Shaping a nanobody against a molybdopterin synthase subunit

A tryptophan stands out on one strand of the target, the catalytic subunit of molybdopterin synthase from a Phycisphaerae bacterium. The site around it runs from the end of a helix through a short loop and along that strand. The binder is a nanobody, with three variable loops (CDR1 to CDR3) on a framework. Structures and binding changes alike come from computer prediction, and none is measured.

Target sequence: MTIEPVIDVGLERRPVMLLTRAHSAGAGAECSFLGITRPEEHPEHGELICLEYEAHEPMAQQELRSIAEFAAERWSLLSVRLHHALGRVPVGQASVVIQVHSRHRAESFEACRWLIDELKSRVPIWKQECWERSSSWKSGVPLQTTPDSTDCQT

Starting nanobody: QVQLVESGGGLVQAGGSLRLSCAASGITSSIGKMGWYRQAPGKERELVAGIIIVTGSTYYADSVKGRFTISRDNAKNTVYLQMNSLKPEDTAVYYCAANDIRDGYKTYWGQGTQVTVSS

Predicted starting complex, target first:
């Protein structure tokens, strides 16, 4: 009889949150990471209102599971929760949450750090910036003359 | 800081082919993903194709599967989009995109190149 790690991966249509609940038996450590939208100011566009995330969802889901399963095996984790938001994530709210449980703290720290790095490099998730005075696909990209309806807060 | 320069757009008849190129320059060592988006007049932009640098894995929008191929030349930091069997519905401005894994998914965009497919 083998005890399988609990793997919980997903894409959510809202900002993500830490989950507080009963944890895996035998856990001596939990490491958590939240990727939070920072306030920013652009000389031409004003203040950052939100980030908007999109993904190739079938592949993003598959890659989230793949890196979570790899980490659980490599560090003998008891559980891995790895969720990413899609859509608008306002300033101050989280776009990515990682929660890992292990028997001892070293594995939790190492796995959590590794998971965020792998997510950023391998998972097909993209973002655009929504600014106070404009919505643009990036600094250096000329805006199309379109009505901007990417209001992240209202 | 990364700069992306697209080329290869133009006017083509339906059923024809075009090849787009995107050259990345600047601090490119932390680019994890590159891809192509398009935006037709009056429509939202959409992801067309992408490639994950570390694994070489590729993915495509359903509307272009089997017709478009994304590829990369590692020696030149250049990504290509081979577009075959073009349809009028493919008419759009095509944007190259790259993602910096160190700066919170910072996305860099090219200036865009127009693709027009006439019937």
């Amino acid at each position: 009889m083998t005890i399988e790690p609990v793997i919980d991966v997903g894409l959510e249509r809202r900002p993500v949150m830490l989950l507080t609940r009963a944890h895996s038996a035998g856990a001596g450590a939990e490491c958590s990471f939240l990727g939070i939208t920072r306030p920013e100011e652009h000389p031409e566009h004003g203040e950052l209102i939100c980030l908007e995330y999109e993904a190739h969802e079938p592949m993003a889901q598959q890659e989230l599971r793949s890196i979570a399963e790899f980490a659980a095996e490599r560090w003998s984790l008891l559980s891995v929760r790895l969720h990413h938001a899609l859509g608008r994530v306002p300033v101050g709210q989280a776009s990515v949450v990682i929660q890992v449980h292990s028997r001892h703290r070293a594995e939790s720290f190492e796995a959590c750090r590794w998971l965020i790095d792998e997510l950023k490099s391998r998972v097909p998730i993209w973002k655009q910036e929504c600014w106070e005075r404009s919505s643009s696909w990036k600094s250096g990209v000329p805006l199309q003359t379109t009505p901007d309806s990417t209001d992240c807060q209202t | 800081q990364v700069q992306l320069v697209e080329s290869g757009g133009g006017l083509v008849q339906a059923g024809g082919s075009l090849r787009l190129s995107c050259a990345a320059s600047g601090i490119t060592s932390s680019i994890g993903k590159m891809g192509w988006y398009r935006q037709a007049p009056g429509k939202e932009r959409e992801l067309v194709a992408g490639i994950i640098i570390v694994t070489g894995s590729t993915y495509y929008a359903d509307s272009v599967k089997g017709r478009f191929t994304i590829s990369r030349d590692n020696a030149k930091n250049t990504v290509y989009l081979q577009m075959n069997s073009l349809k009028p519905e493919d008419t759009a401005v095509y944007y190259c995109a790259a993602n910096d894994i160190r700066d919170g998914y910072k996305t860099y965009w090219g200036q865009g190149t127009q693709v027009t497919v006439s019937s």

Numbering is sequential along each chain, not by an antibody scheme. At the start, binder K33, Y37, Y59, A97, N99 and T107 surround that tryptophan, target W126. Each design modifies the best design so far, initially this starting nanobody.

1. For T107E, the predicted verdict is an impaired binder. In CDR3, threonine rests against target W126 and hydrogen-bonds to the backbone of target K127. Glutamate keeps both interactions and also leans on K127, while binder Y95 loses target V141. These contacts do not clearly explain the decline.

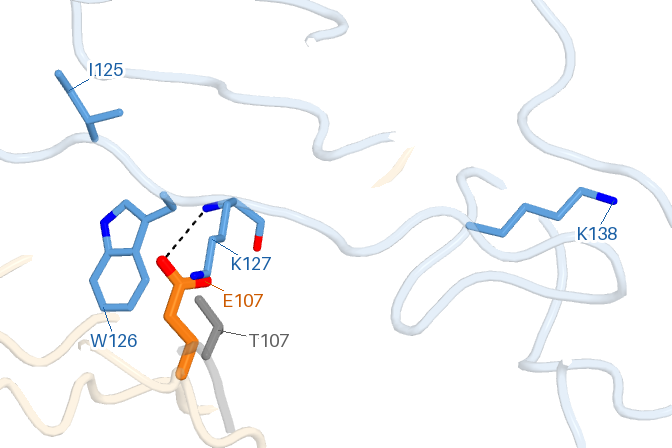
T107E near target W126 and K127, with the old side chain gray, the new one orange and target residues blue. Only one of the repeated predictions is pictured each time, with dashes for its possible hydrogen bonds; only those that persist from model to model count as bonds in the text.

2. With I52L installed, the binder is predicted to be inferior. The CDR2 isoleucine lies against target R122, but the leucine variant cannot be placed reliably on the target. The two side chains are isomers, so the position of the branch may matter here.

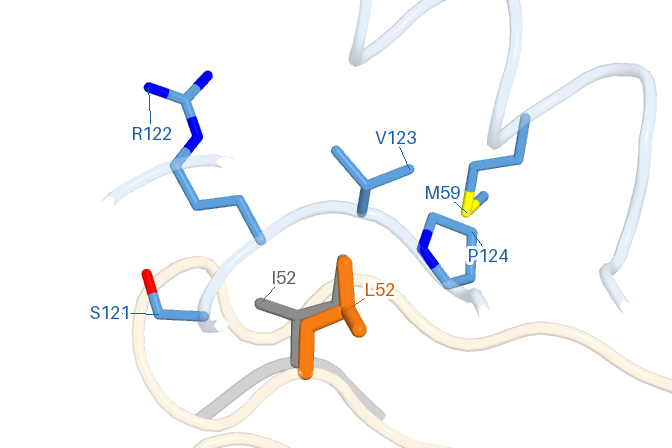
I52L with target R122, V123 and P124.

3. There is reason to expect that A98V makes binding neither stronger nor weaker. Alanine and valine at this CDR3 position both only graze target W126, so the extra carbons apparently add little. Alanine stays.

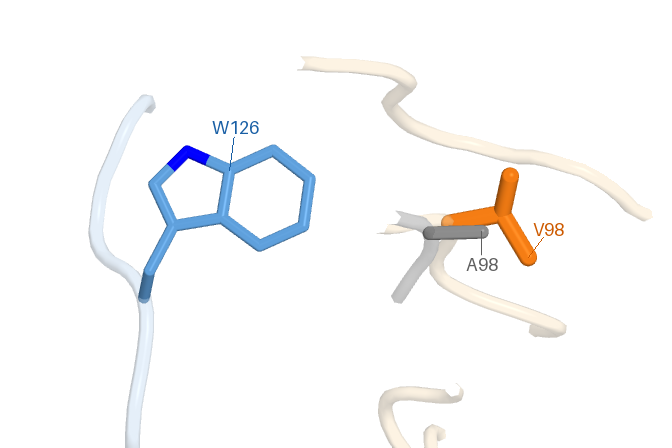
A98V beside target W126.

4. Against the best design so far, Y108L keeps predicted affinity at baseline. The CDR3 tyrosine just brushes target K138, and leucine has no lasting target contact. The ring seems dispensable, but the substitution is not adopted.

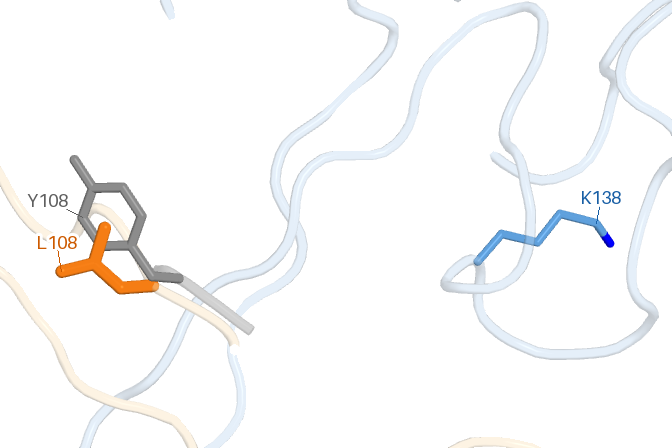
Y108L beside target K138.

5. For K33V/M34F/I52Q/Y105F, the predicted verdict is a severely impaired binder. Beforehand, K33 in CDR1 hydrogen-bonds to the backbone of target K120 and V123, and neighboring M34 skims target W126. Binder I52 meets target R122, and Y105 in CDR3 meets target K120 and K127. The variant has no dependable binding geometry. Valine cannot make lysine's side-chain hydrogen bonds, a plausible cost, but no single substitution can be blamed.

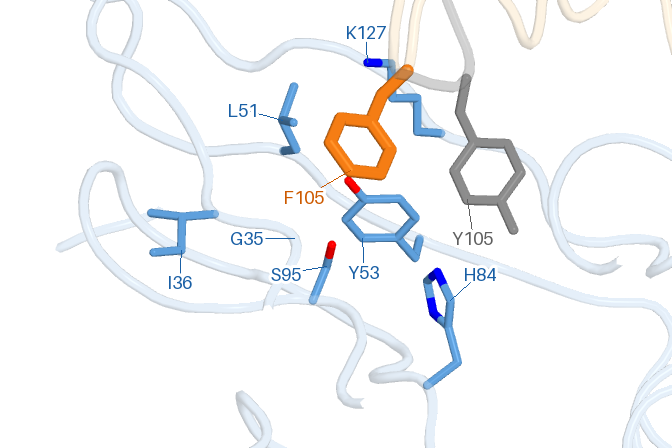
Y105F, laid onto the earlier design's pose, with target Y53, H84 and K127.

6. With N99T installed, the binder is expected to prove inferior. The CDR3 asparagine sits against target W126, whereas the threonine variant's placement is uncertain. A short side chain that branches next to the backbone may fit poorly beside the ring.

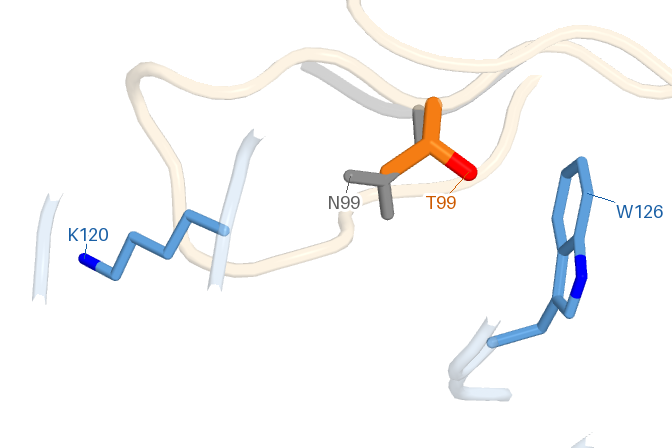
N99T with target K120 and W126.

7. There is reason to expect that Y105M makes binding stronger. Methionine keeps tyrosine's contact with target K120 and gives up the one with K127. Elsewhere, binder K33 gains target P124 and binder Y95 gains target P142. A flexible, nonpolar side chain may settle more easily along the hydrocarbon stem of K120. This becomes the best design so far.

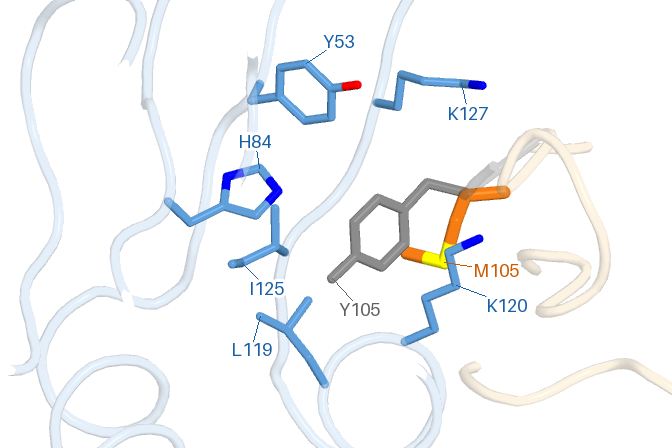
Y105M among target Y53, L119, K120, I125 and K127.

8. Relative to that design, S57E lowers predicted affinity. The CDR2 serine hardly reaches target M59. Glutamate makes fuller contact but brings its negative charge close to target E63, and the repulsion probably outweighs the added packing.

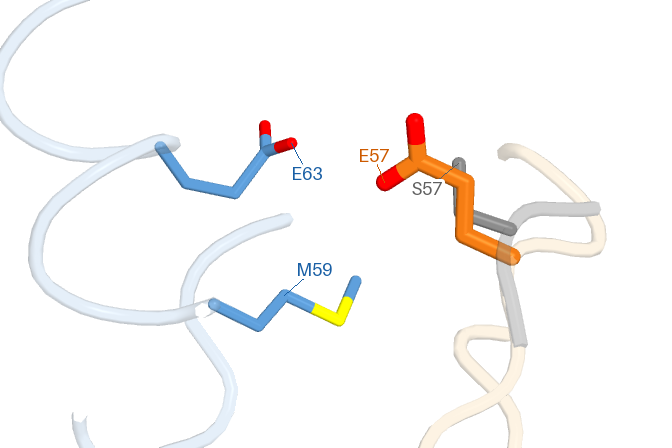
S57E with target M59 and E63.

9. For G32D/K33N/I101L/K106H, the predicted verdict is an impaired binder. In CDR1, D32 presses closer to target S121 than glycine does, while N33 lacks lysine's hydrogen bonds to the backbone of target K120 and V123. In CDR3, L101 keeps isoleucine's contacts with target K120 and S121, and H106 adds a hydrogen bond to target E129. The missing backbone bonds are a likely cause, though K33N is not tested alone.

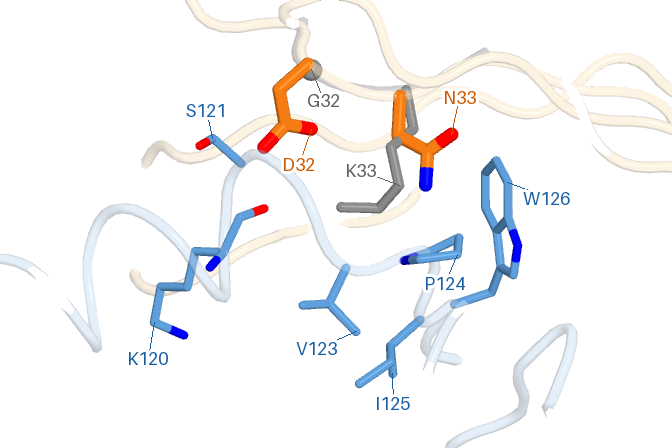
K33N and G32D with target K120, S121, V123 and W126.

10. With G104Y installed, the binder is predicted to be inferior. This CDR3 position hydrogen-bonds through its backbone to target K127 before and after, so the contacts leave the result unexplained. Glycine may allow a loop shape that a bulky residue strains.

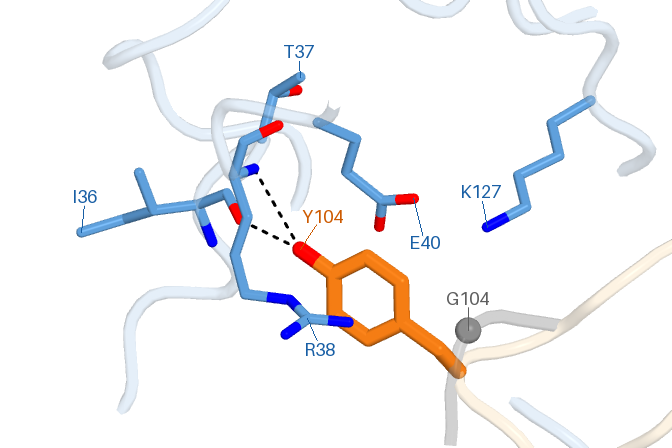
G104Y near target R38, E40 and K127.

11. There is reason to expect that G32S leaves binding neither stronger nor weaker. Glycine scarcely meets target S121, whereas serine rests on it and hydrogen-bonds to the backbone of target K120. An extra hydrogen bond need not help, since it may only replace one with water. The best design so far is unchanged.

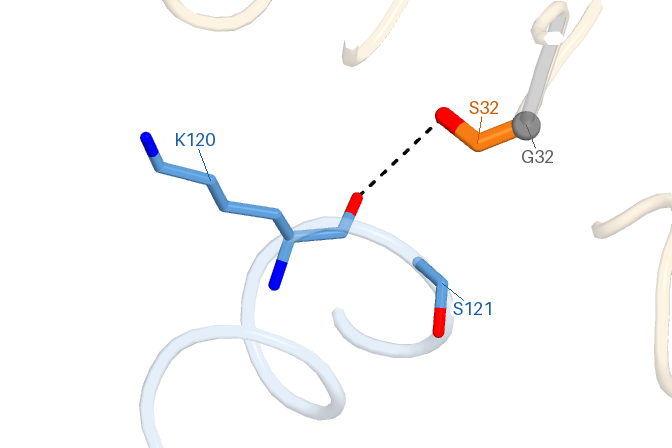
G32S with target K120 and S121.

12. Compared with the best design so far, T58S/A97L/A98I/D103Y lowers predicted affinity. Position 58 in CDR2 remains at the fringe of target M59. In CDR3, L97 meets target W126 as alanine does, I98 still only grazes it, and Y103 brushes target K127 where aspartate has no stable contact. Binder K106 gains a salt bridge to target E129, while binder Y95 loses target P142. Crowding near W126 is possible, but the cause is not isolated.

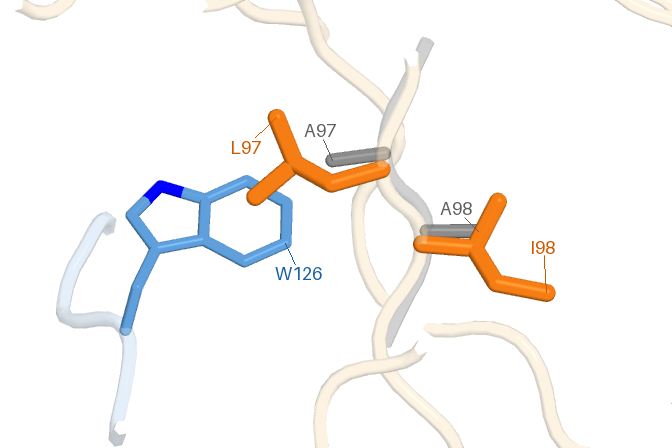
A97L and A98I beside target W126.

13. For A98L/I101F/G104E/K106E, the predicted verdict is a greatly impaired binder. No trustworthy complex emerges, so only the earlier CDR3 contacts offer clues. Binder A98 skims target W126, I101 lies on target K120 and S121, G104 bonds to target K127, and K106 is near target E129. Losing the glycine or placing an acid near E129 could each contribute.

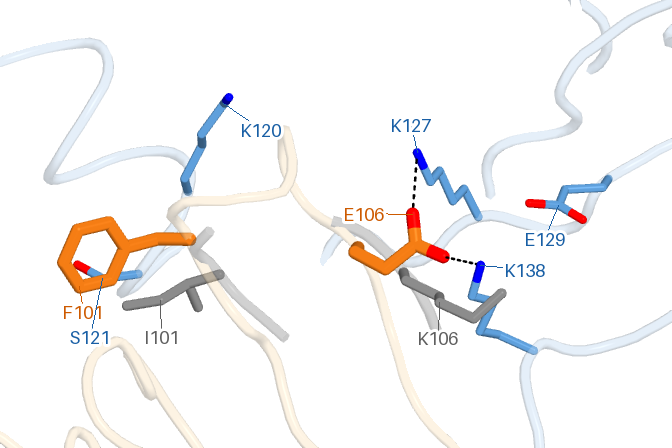
K106E and I101F with target K120, S121, K127 and E129.

14. With N99M installed, the binder is predicted to be superior. Methionine keeps asparagine's contact with target W126 and extends to K127. Binder L47 also joins the packing on W126, and the backbone of binder M105 bonds to target K127. Given the threonine result, a long, unbranched, nonpolar side chain seems to suit this spot. N99M is carried forward alongside Y105M.

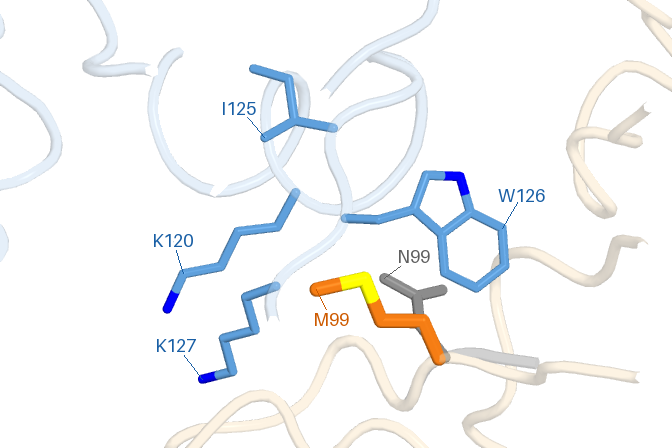
N99M with target W126 and K127.

15. There is reason to expect that G32S/K33R/R102S/M105W makes binding stronger. Binder R33 preserves lysine's hydrogen bonds to the target backbone, by now at K120, V123 and I125. S32 and the CDR3 residue S102 touch the target only lightly. Where methionine packs against target K120 alone, W105 also covers Y53, L119 and I125 and adds a hydrogen bond to the K120 backbone. Filling this largely nonpolar patch is a plausible source of the gain, but the substitutions are not separated here. All four are kept.

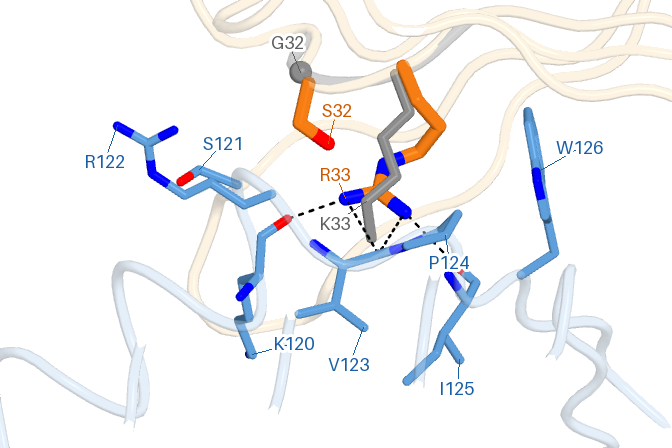
K33R and G32S with target K120, S121, V123, I125 and W126.

The best design overall is design 15, which carries G32S/K33R/N99M/R102S/Y105W relative to the start. It is predicted to bind far better than the starting nanobody, with a confidently modelled interface.

Final nanobody: QVQLVESGGGLVQAGGSLRLSCAASGITSSISRMGWYRQAPGKERELVAGIIIVTGSTYYADSVKGRFTISRDNAKNTVYLQMNSLKPEDTAVYYCAAMDISDGWKTYWGQGTQVTVSS

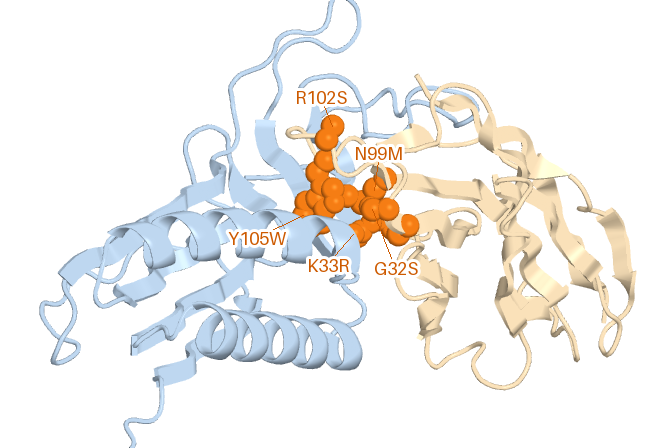
The whole final complex, with the target pale blue, the binder pale orange and side chains that differ from the start as orange spheres.

The predictions favor a binder that encloses target W126, using framework Y37 and L47, Y59 in CDR2, and A97 and a long, nonpolar M99 in CDR3. They also favor hydrogen bonds to the target's exposed backbone. Lysine or arginine at binder position 33 reaches K120, V123 and I125, while binder positions 104, 105 and 107 hold K127. At binder position 105, methionine improves on tyrosine, and the best combination uses tryptophan to span target Y53, L119, K120 and I125.

The predictions also favor keeping binder I52, G104 and T107. They argue against threonine at 99, an acid at 57 near target E63 and, less certainly, a short side chain at 33. Modest single substitutions at the peripheral binder positions 32, 98 and 108 make little predicted difference.